Student: The target is an outer membrane protein from Bacteroides caccae, possibly just one domain: MNGHKFLKDDIFSVMLAVKIPLFHWGEGHGKIKSAKIELQKAEVMRDEMIEKMQLEVTRNYNILNEAELEVELTENAFSYAEENLQESSKSFETGMETLANFLEAQASWQKAYFEVISAKINYHIAKSKYLNSIGGL

The starting design is a 78-residue minibinder: DDDDEDKEKKKKALLKIAKADMKVIRKVFDYFDRELDKFDDDDEEDADKLQKQANKVFDVVQKFNKKLKKALKEIDKE

Backbone model:
């Protein structure tokens, strides 16, 4: 019983083994198609990377322009704060203004000066980031 | 009369302190301006360090300004 069934199972296994070379011949076509798919995936990934880099450059450029404007705005505010401090000092010395008002003008001047320094530092950082982003192209 | 004269003496002392503080602050911020002029395009880490130093200096300046204002309020209460 087992020997007779065993021979039939062996013939079926040999027929499956013969099919493997035929399937392998079609497998050569499958490898070419798979390589084309991998190439297309690589091209999509490259295009997504380029778009991402272009978005980063655009973002950094906008940040740099905003930082440059902030330097100008803070320098203007400091110029006003310096004029106000000079006027407050004169008004205090002539008795037309309180010491409390002079101290407030001084505090505002100090804040405006700090804001100029911070804006200039931030402009330098934004410029460096922008230049690095275009240098990566 | 004597109270008013004493208050004016204290206010003059406070003004002298405030003016001296302002001169120190100008020199400190002029230092930051000069350090900024030395920066290259590649020294982003040094720029971050300078910002932290500037923040620390400004915190000290703000605390001192609050002490000056508090001292003035105490003079006016007397």
């Amino acid at each position: 019983m087992n020997g007779h069934k065993f021979l039939k199972d062996d013939i079926f296994s040999v027929m499956l083994a013969v099919k493997i070379p035929l399937f392998h011949w079609g497998e050569g076509h499958g490898k070419i198609k798979s390589a084309k798919i991998e190439l297309q995936k690589a091209e999509v990934m490259r295009d997504e990377m380029i778009e991402k880099m272009q978005l980063e450059v655009t973002r950094n450029y906008n940040i740099l322009n905003e930082a440059e404007l902030e330097v100008e705005l803070t320098e203007n505010a400091f110029s006003y704060a310096e004029e106000n401090l000079q006027e407050s000092s004169k008004s205090f010395e002539t008795g037309m203004e309180t010491l409390a008002n002079f101290l407030e003008a001084q505090a505002s001047w100090q804040k405006a000066y700090f804001e100029v320094i911070s804006a200039k530092i931030n402009y330098h950082i934004a410029k460096s980031k922008y230049l690095n982003s275009i240098g990566g192209l | 009369d004597d109270d008013d004269e004493d208050k004016e003496k204290k206010k003059k002392a406070l003004l002298k302190i405030a003016k001296a503080d302002m001169k120190v602050i100008r020199k400190v911020f002029d230092y930051f301006d000069r350090e900024l002029d030395k920066f290259d395009d590649d020294d982003e880490e040094d720029a971050d360090k300078l910002q932290k130093q500037a923040n620390k200096v400004f915190d000290v300046v703000q605390k001192f300004n609050k002490k000056l204002k508090k001292a003035l309020k105490e003079i006016d209460k007397e």

How does it sit?

Tutor: Two helices and their connecting loop lie along a helical face of the target. Binder L15 and L72 meet target L99, F29 and F58 meet F114, and the loop reaches H124. In our discussion, residues numbered below 75 are the binder's, and higher ones the target's. All structures and outcomes are computed, with no experiment behind them.

Student: The first step is L14F/E44Y/A47V. L14 grazes L99, E44 touches I125 and K129, and A47 touches I125. Should binding rise or fall?

Tutor: Fall sharply, the prediction says. No reliable binding arrangement emerges. Larger side chains may crowd the interface, but no single edit can be blamed.

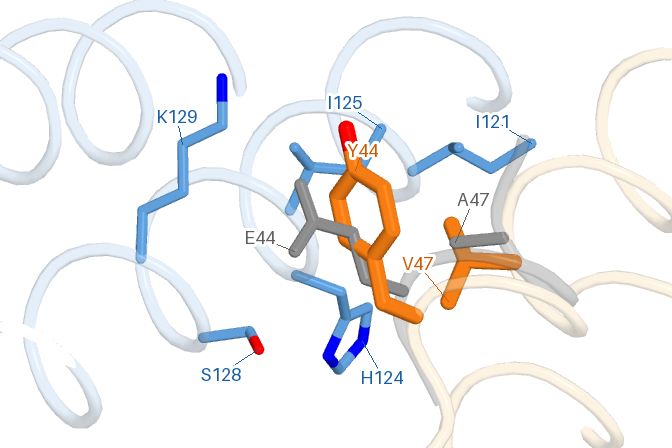
E44Y and A47V near I125 and K129, with old side chains gray, new ones orange and target residues blue. In every panel, a dashed line is a polar contact in that particular model; a bond that most other predictions lack is treated as absent in the text.

Student: M22 in the first helix contacts L85, Q106 and W109. Is M22Q a stronger or weaker candidate?

Tutor: Stronger, as modelled, so it becomes the parent, the design we edit next. Q22 keeps W109 and hydrogen-bonds to Q106. An amide probably suits that polar neighbour better than methionine does.

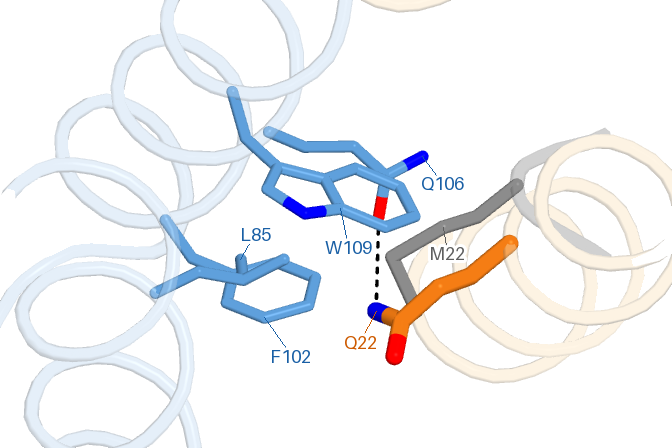
M22Q with L85, Q106 and W109.

Student: Rate L15V/A54W/L72I. L15 touches F92, L99 and F102, A54 skims F114 and I117, and L72 meets L99, A100 and L103.

Tutor: It hurts predicted binding badly. W54 gains contacts from F114 to I121, but V15 loses F102 and I72 loses A100. Tryptophan's bulk or the loss of the leucines could be responsible.

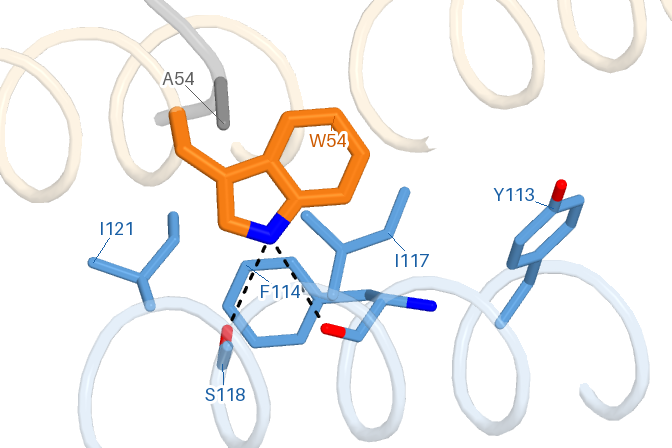
A54W with F114, I117, S118 and I121.

Student: Q62 has no lasting target contact. Would Q62E strengthen the grip?

Tutor: No, predicted binding stays roughly level. E62 also finds no steady partner, which likely makes its charge unimportant.

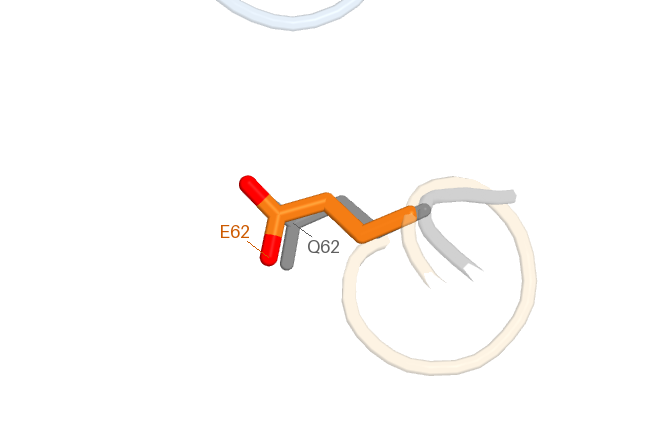
Q62E, with no target residue near enough to draw.

Student: L15 meets F92, L99 and F102, R26 pairs with E82 and touches W109, and F58 contacts K111 and F114. Would L15M/R26M/F58L leave binding unaffected?

Tutor: Essentially, by prediction. M15 keeps those partners, M26 keeps W109, and L58 keeps F114. Preserved nonpolar contact may make the E82 salt bridge dispensable.

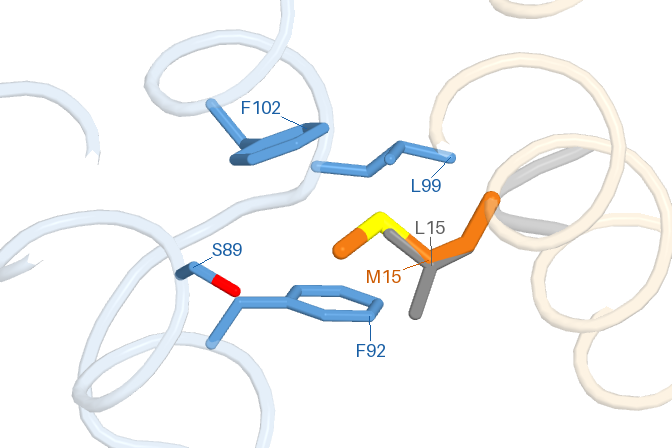
L15M with F92, L99 and F102.

Student: Loop residue F39 touches H124, Q51 hydrogen-bonds to S118 and touches I121, and K69 pairs with E104. Is F39I/Q51L/K69M neutral?

Tutor: No, it is predicted to be beneficial, and becomes the parent. I39 keeps H124, L51 rests against S118 and I121, and M69 contacts L103 and E104. Nonpolar packing plausibly outweighs the lost polar bonds, though the credit belongs to the set.

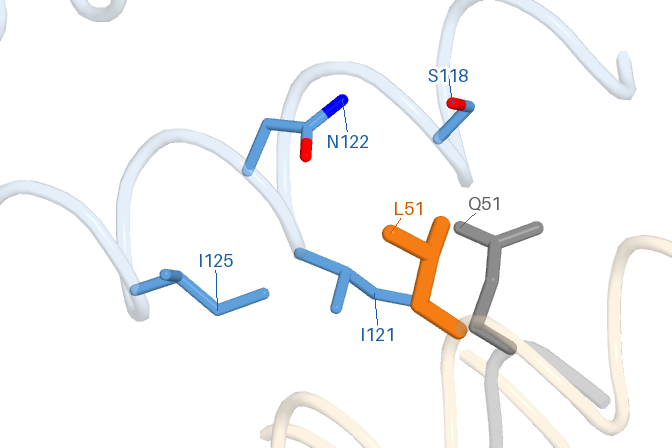
Q51L with S118, I121 and I125.

Student: D41 forms a salt bridge with K127 and a backbone hydrogen bond with S128. Does D41N raise or lower binding?

Tutor: Neither, in the model. N41 retains the hydrogen bond and still touches K127, so the charge seems optional.

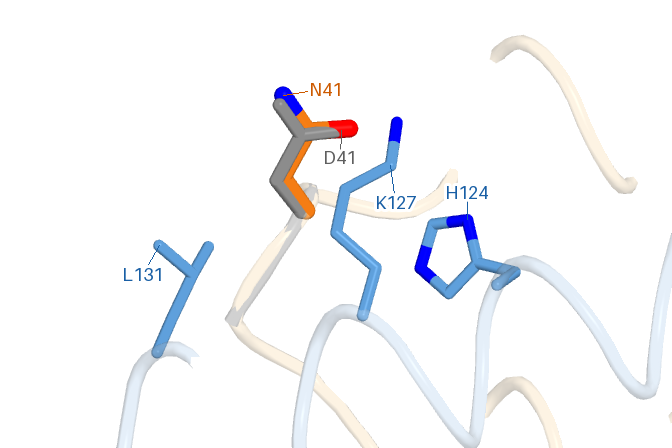
D41N with H124, K127 and L131.

Student: A18 makes a backbone hydrogen bond to Q106, F29 contacts Y113, F114 and I117, and F58 meets K111 and F114. Is A18E/F29L/F58S stronger or weaker?

Tutor: Much weaker, by prediction. L29 keeps its neighbours, S58 loses K111, and E18 presses against L103 and Q106. Putting charge beside a leucine and removing aromatic rings are both plausible costs.

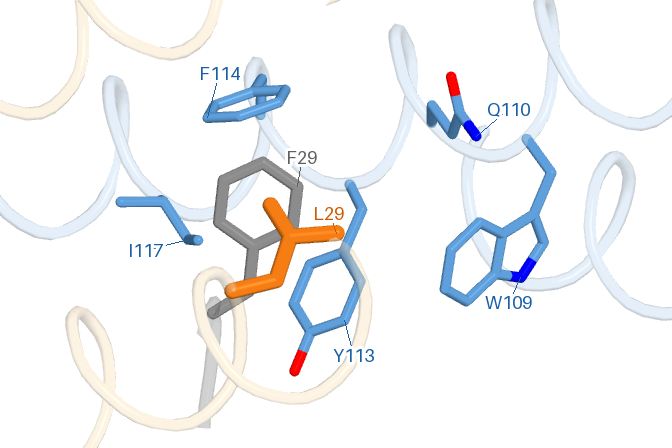
F29L with W109, Y113, F114 and I117.

Student: Rate A54L/V61A/N65S. In the second helix, A54 grazes F114 and I121, V61 touches Q110, and N65 touches A107.

Tutor: Neutral, as computed. L54 reaches F114, I117 and S118, while A61's backbone and S65 hydrogen-bond to Q110. These new contacts bring no evident net gain.

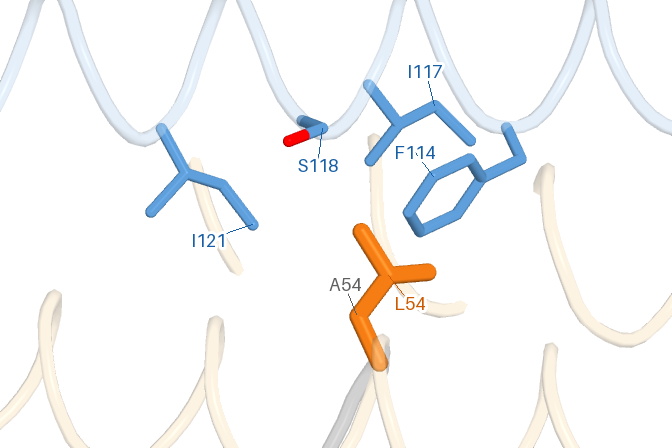
A54L with F114, I117 and S118.

Student: I17 and Q62 lack steady partners, and D30 just brushes Y113. Would I17K/D30A/Q62E tighten the grip?

Tutor: No, expected binding hardly moves. K17 stays free, A30 brushes Y113, and E62 skims Q110. All seem peripheral.

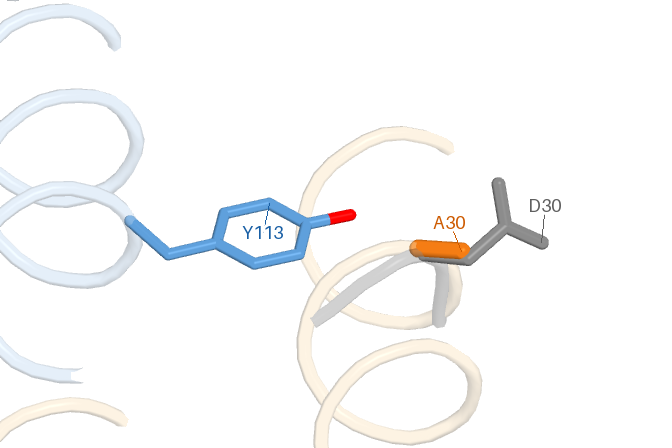
D30A beside Y113.

Student: N65 rests against A107. Would N65S alone leave binding unaffected?

Tutor: Yes, essentially, in the prediction. S65 only grazes A107 and Q110, suggesting asparagine contributes little here.

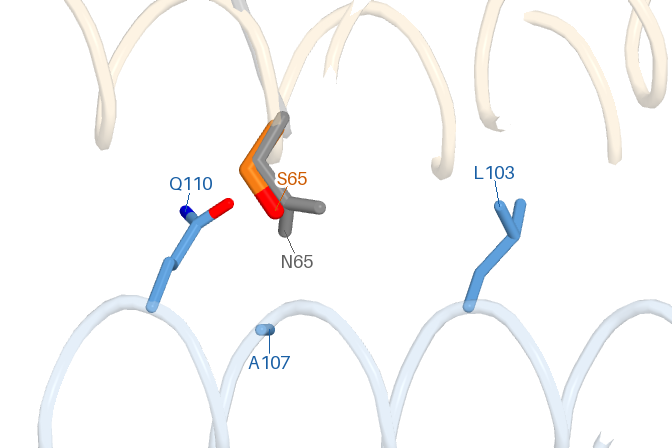
N65S with L103, A107 and Q110.

Student: D21 hydrogen-bonds to Q110, while V57 and Q62 have no steady contact. Is D21L/V57A/Q62E neutral?

Tutor: Yes, it is modelled as neutral. L21 skims Q106 and Q110, A57 stays clear, and E62 brushes Q110. That hydrogen bond appears expendable.

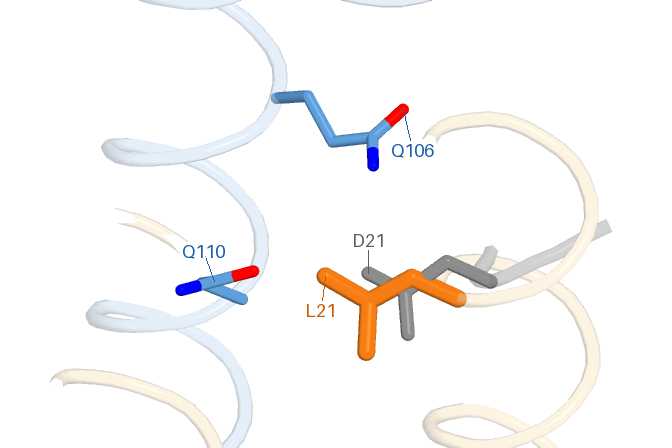
D21L with Q106 and Q110.

Student: A13 has no partner, K19 pairs with E93, and D21 bonds to Q110. Would A13K/K19Y/D21L raise or lower binding?

Tutor: Neither, the prediction suggests. K13 stays free, L21 again makes only light contact, and Y19 meets F102, perhaps offsetting the lost salt bridge.

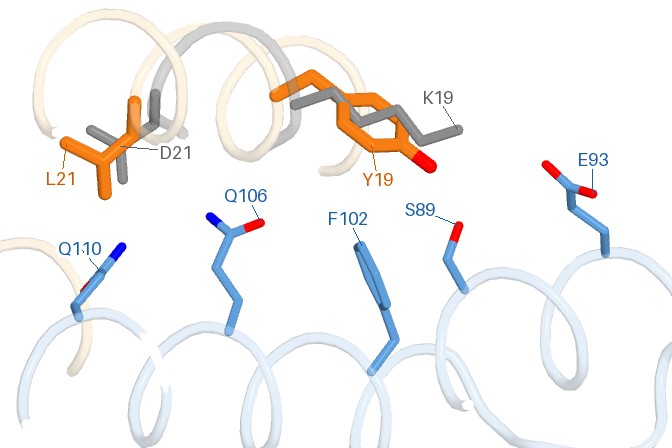
K19Y and D21L with E93, F102, Q106 and Q110.

Student: K11 touches L99, A18's backbone bonds to Q106, and I25 contacts W109 and Q110. Is K11S/A18G/I25L stronger or weaker?

Tutor: Weaker, as predicted. G18 keeps the bond and L25 adds Y113, but S11 scarcely reaches L99, and L15 loses it. Thinner coverage of L99 may matter, as may glycine's tendency to loosen helices.

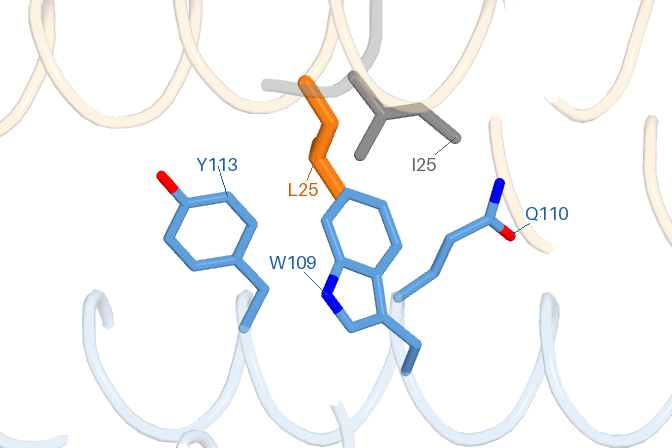
I25L with W109, Q110 and Y113.

Student: D30 lightly touches Y113. How does D30A rate alone?

Tutor: Neutral, computationally. Alanine makes the same glancing contact, so the acid seems unnecessary.

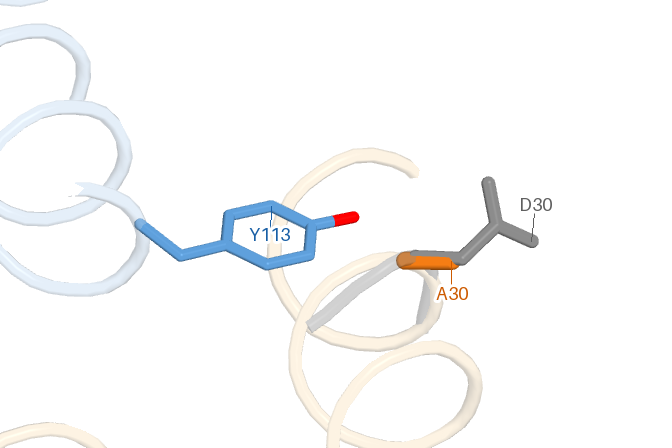
D30A with Y113.

Student: I39 lies against H124. Would I39N strengthen the grip?

Tutor: No, it weakens the predicted grip. N39 has no steady contact, and D40 and A47 also lose H124, although D41 gains a hydrogen bond to it. Phenylalanine and isoleucine both reach that ring, so a nonpolar side chain probably seats the loop.

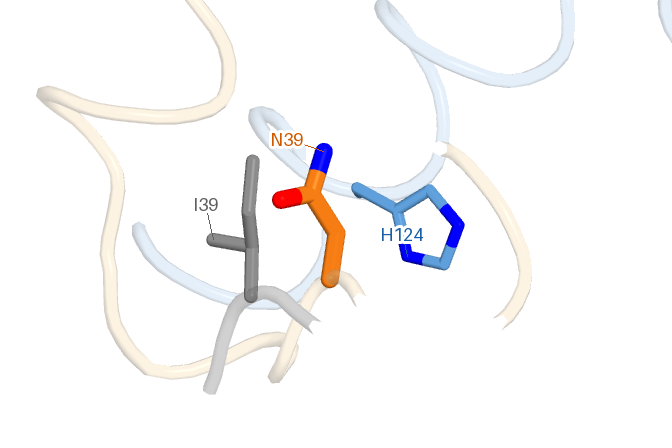
I39N beside H124.

Student: R26 meets E82 and W109, L36 touches K120, I121 and H124, and L50 touches I121. Would R26F/L36Y/L50A leave binding unaffected?

Tutor: No, predicted binding drops. F26 contacts W109 and Y113 without the salt bridge, Y36 loses H124, and A50 scarcely reaches I121. That bridge was lost harmlessly before, so I suspect poorer packing around I121 and H124.

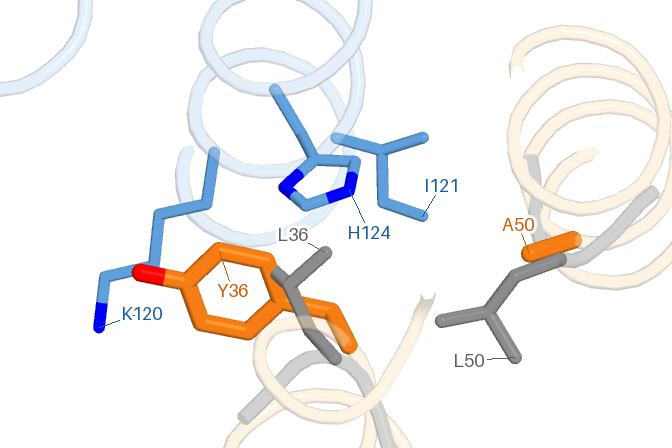
L36Y and L50A with K120, I121 and H124.

Student: M69 contacts L103 and E104. Is M69W neutral?

Tutor: Yes, by prediction. W69 keeps both and adds A100. There seems to be room for the ring, but no reward.

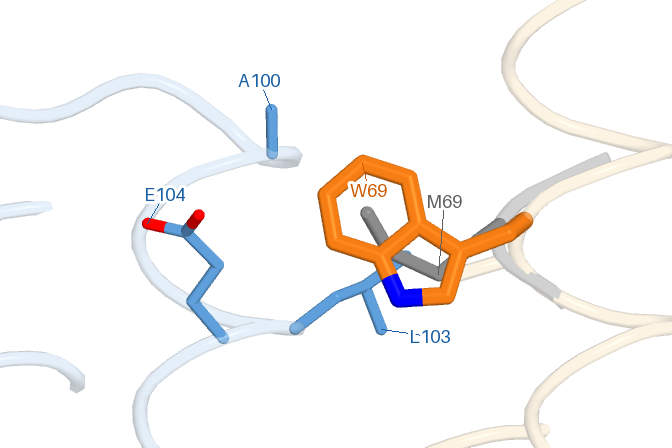
M69W with A100, L103 and E104.

Student: D40 makes a backbone hydrogen bond to H124. Does D40P raise or lower binding?

Tutor: Neither, as modelled. P40 preserves that bond, presumably because it needs no particular side chain.

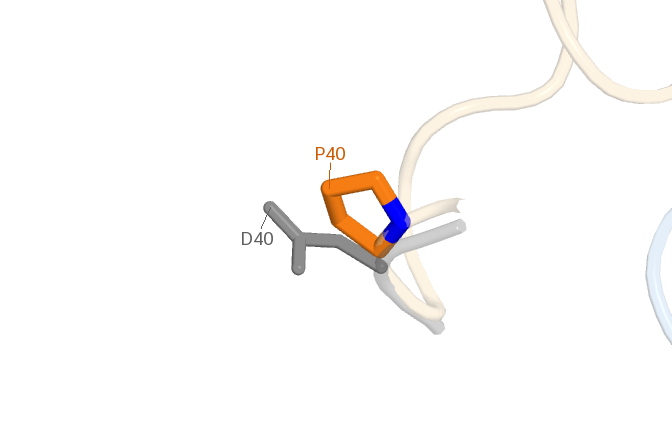
D40P, with no target residue close enough to show.

Student: Which design is best overall?

Tutor: The one carrying M22Q/F39I/Q51L/K69M. It has a confidently modelled interface and is predicted to bind far better than the start: DDDDEDKEKKKKALLKIAKADQKVIRKVFDYFDRELDKIDDDDEEDADKLLKQANKVFDVVQKFNKKLMKALKEIDKE

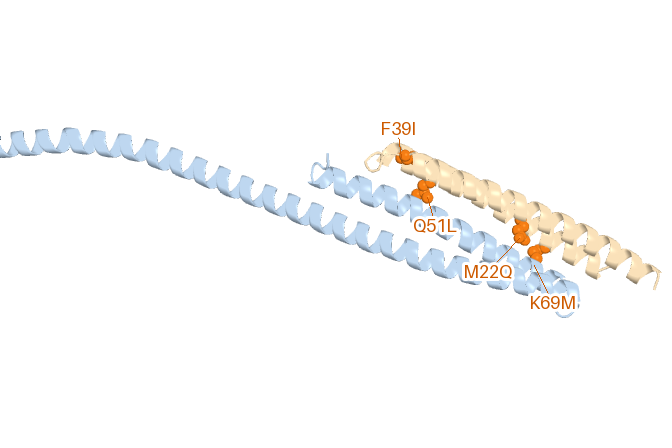
The final complex, with the target pale blue, the binder pale orange and changed side chains as orange spheres.

Student: What does this target want from a binder?

Tutor: The predictions favor extended nonpolar coverage: L15 and L72 around L99, F29 and F58 around F114, L36, L50 and L51 around I121, and methionine at 69 beside L103. Most of that evidence comes from combined edits. Single edits support glutamine at 22, bonding to Q106, and a nonpolar residue at 39, against H124.

Positions 30, 40, 41, 62 and 65 tolerate the substitutions tried, and several salt bridges appear replaceable. The predictions argue against asparagine at 39. Less certainly, they discourage charge or glycine at 18, tryptophan at 54, added bulk at 14, 44 and 47 together, and cutting 50 or 58 down to a very small side chain.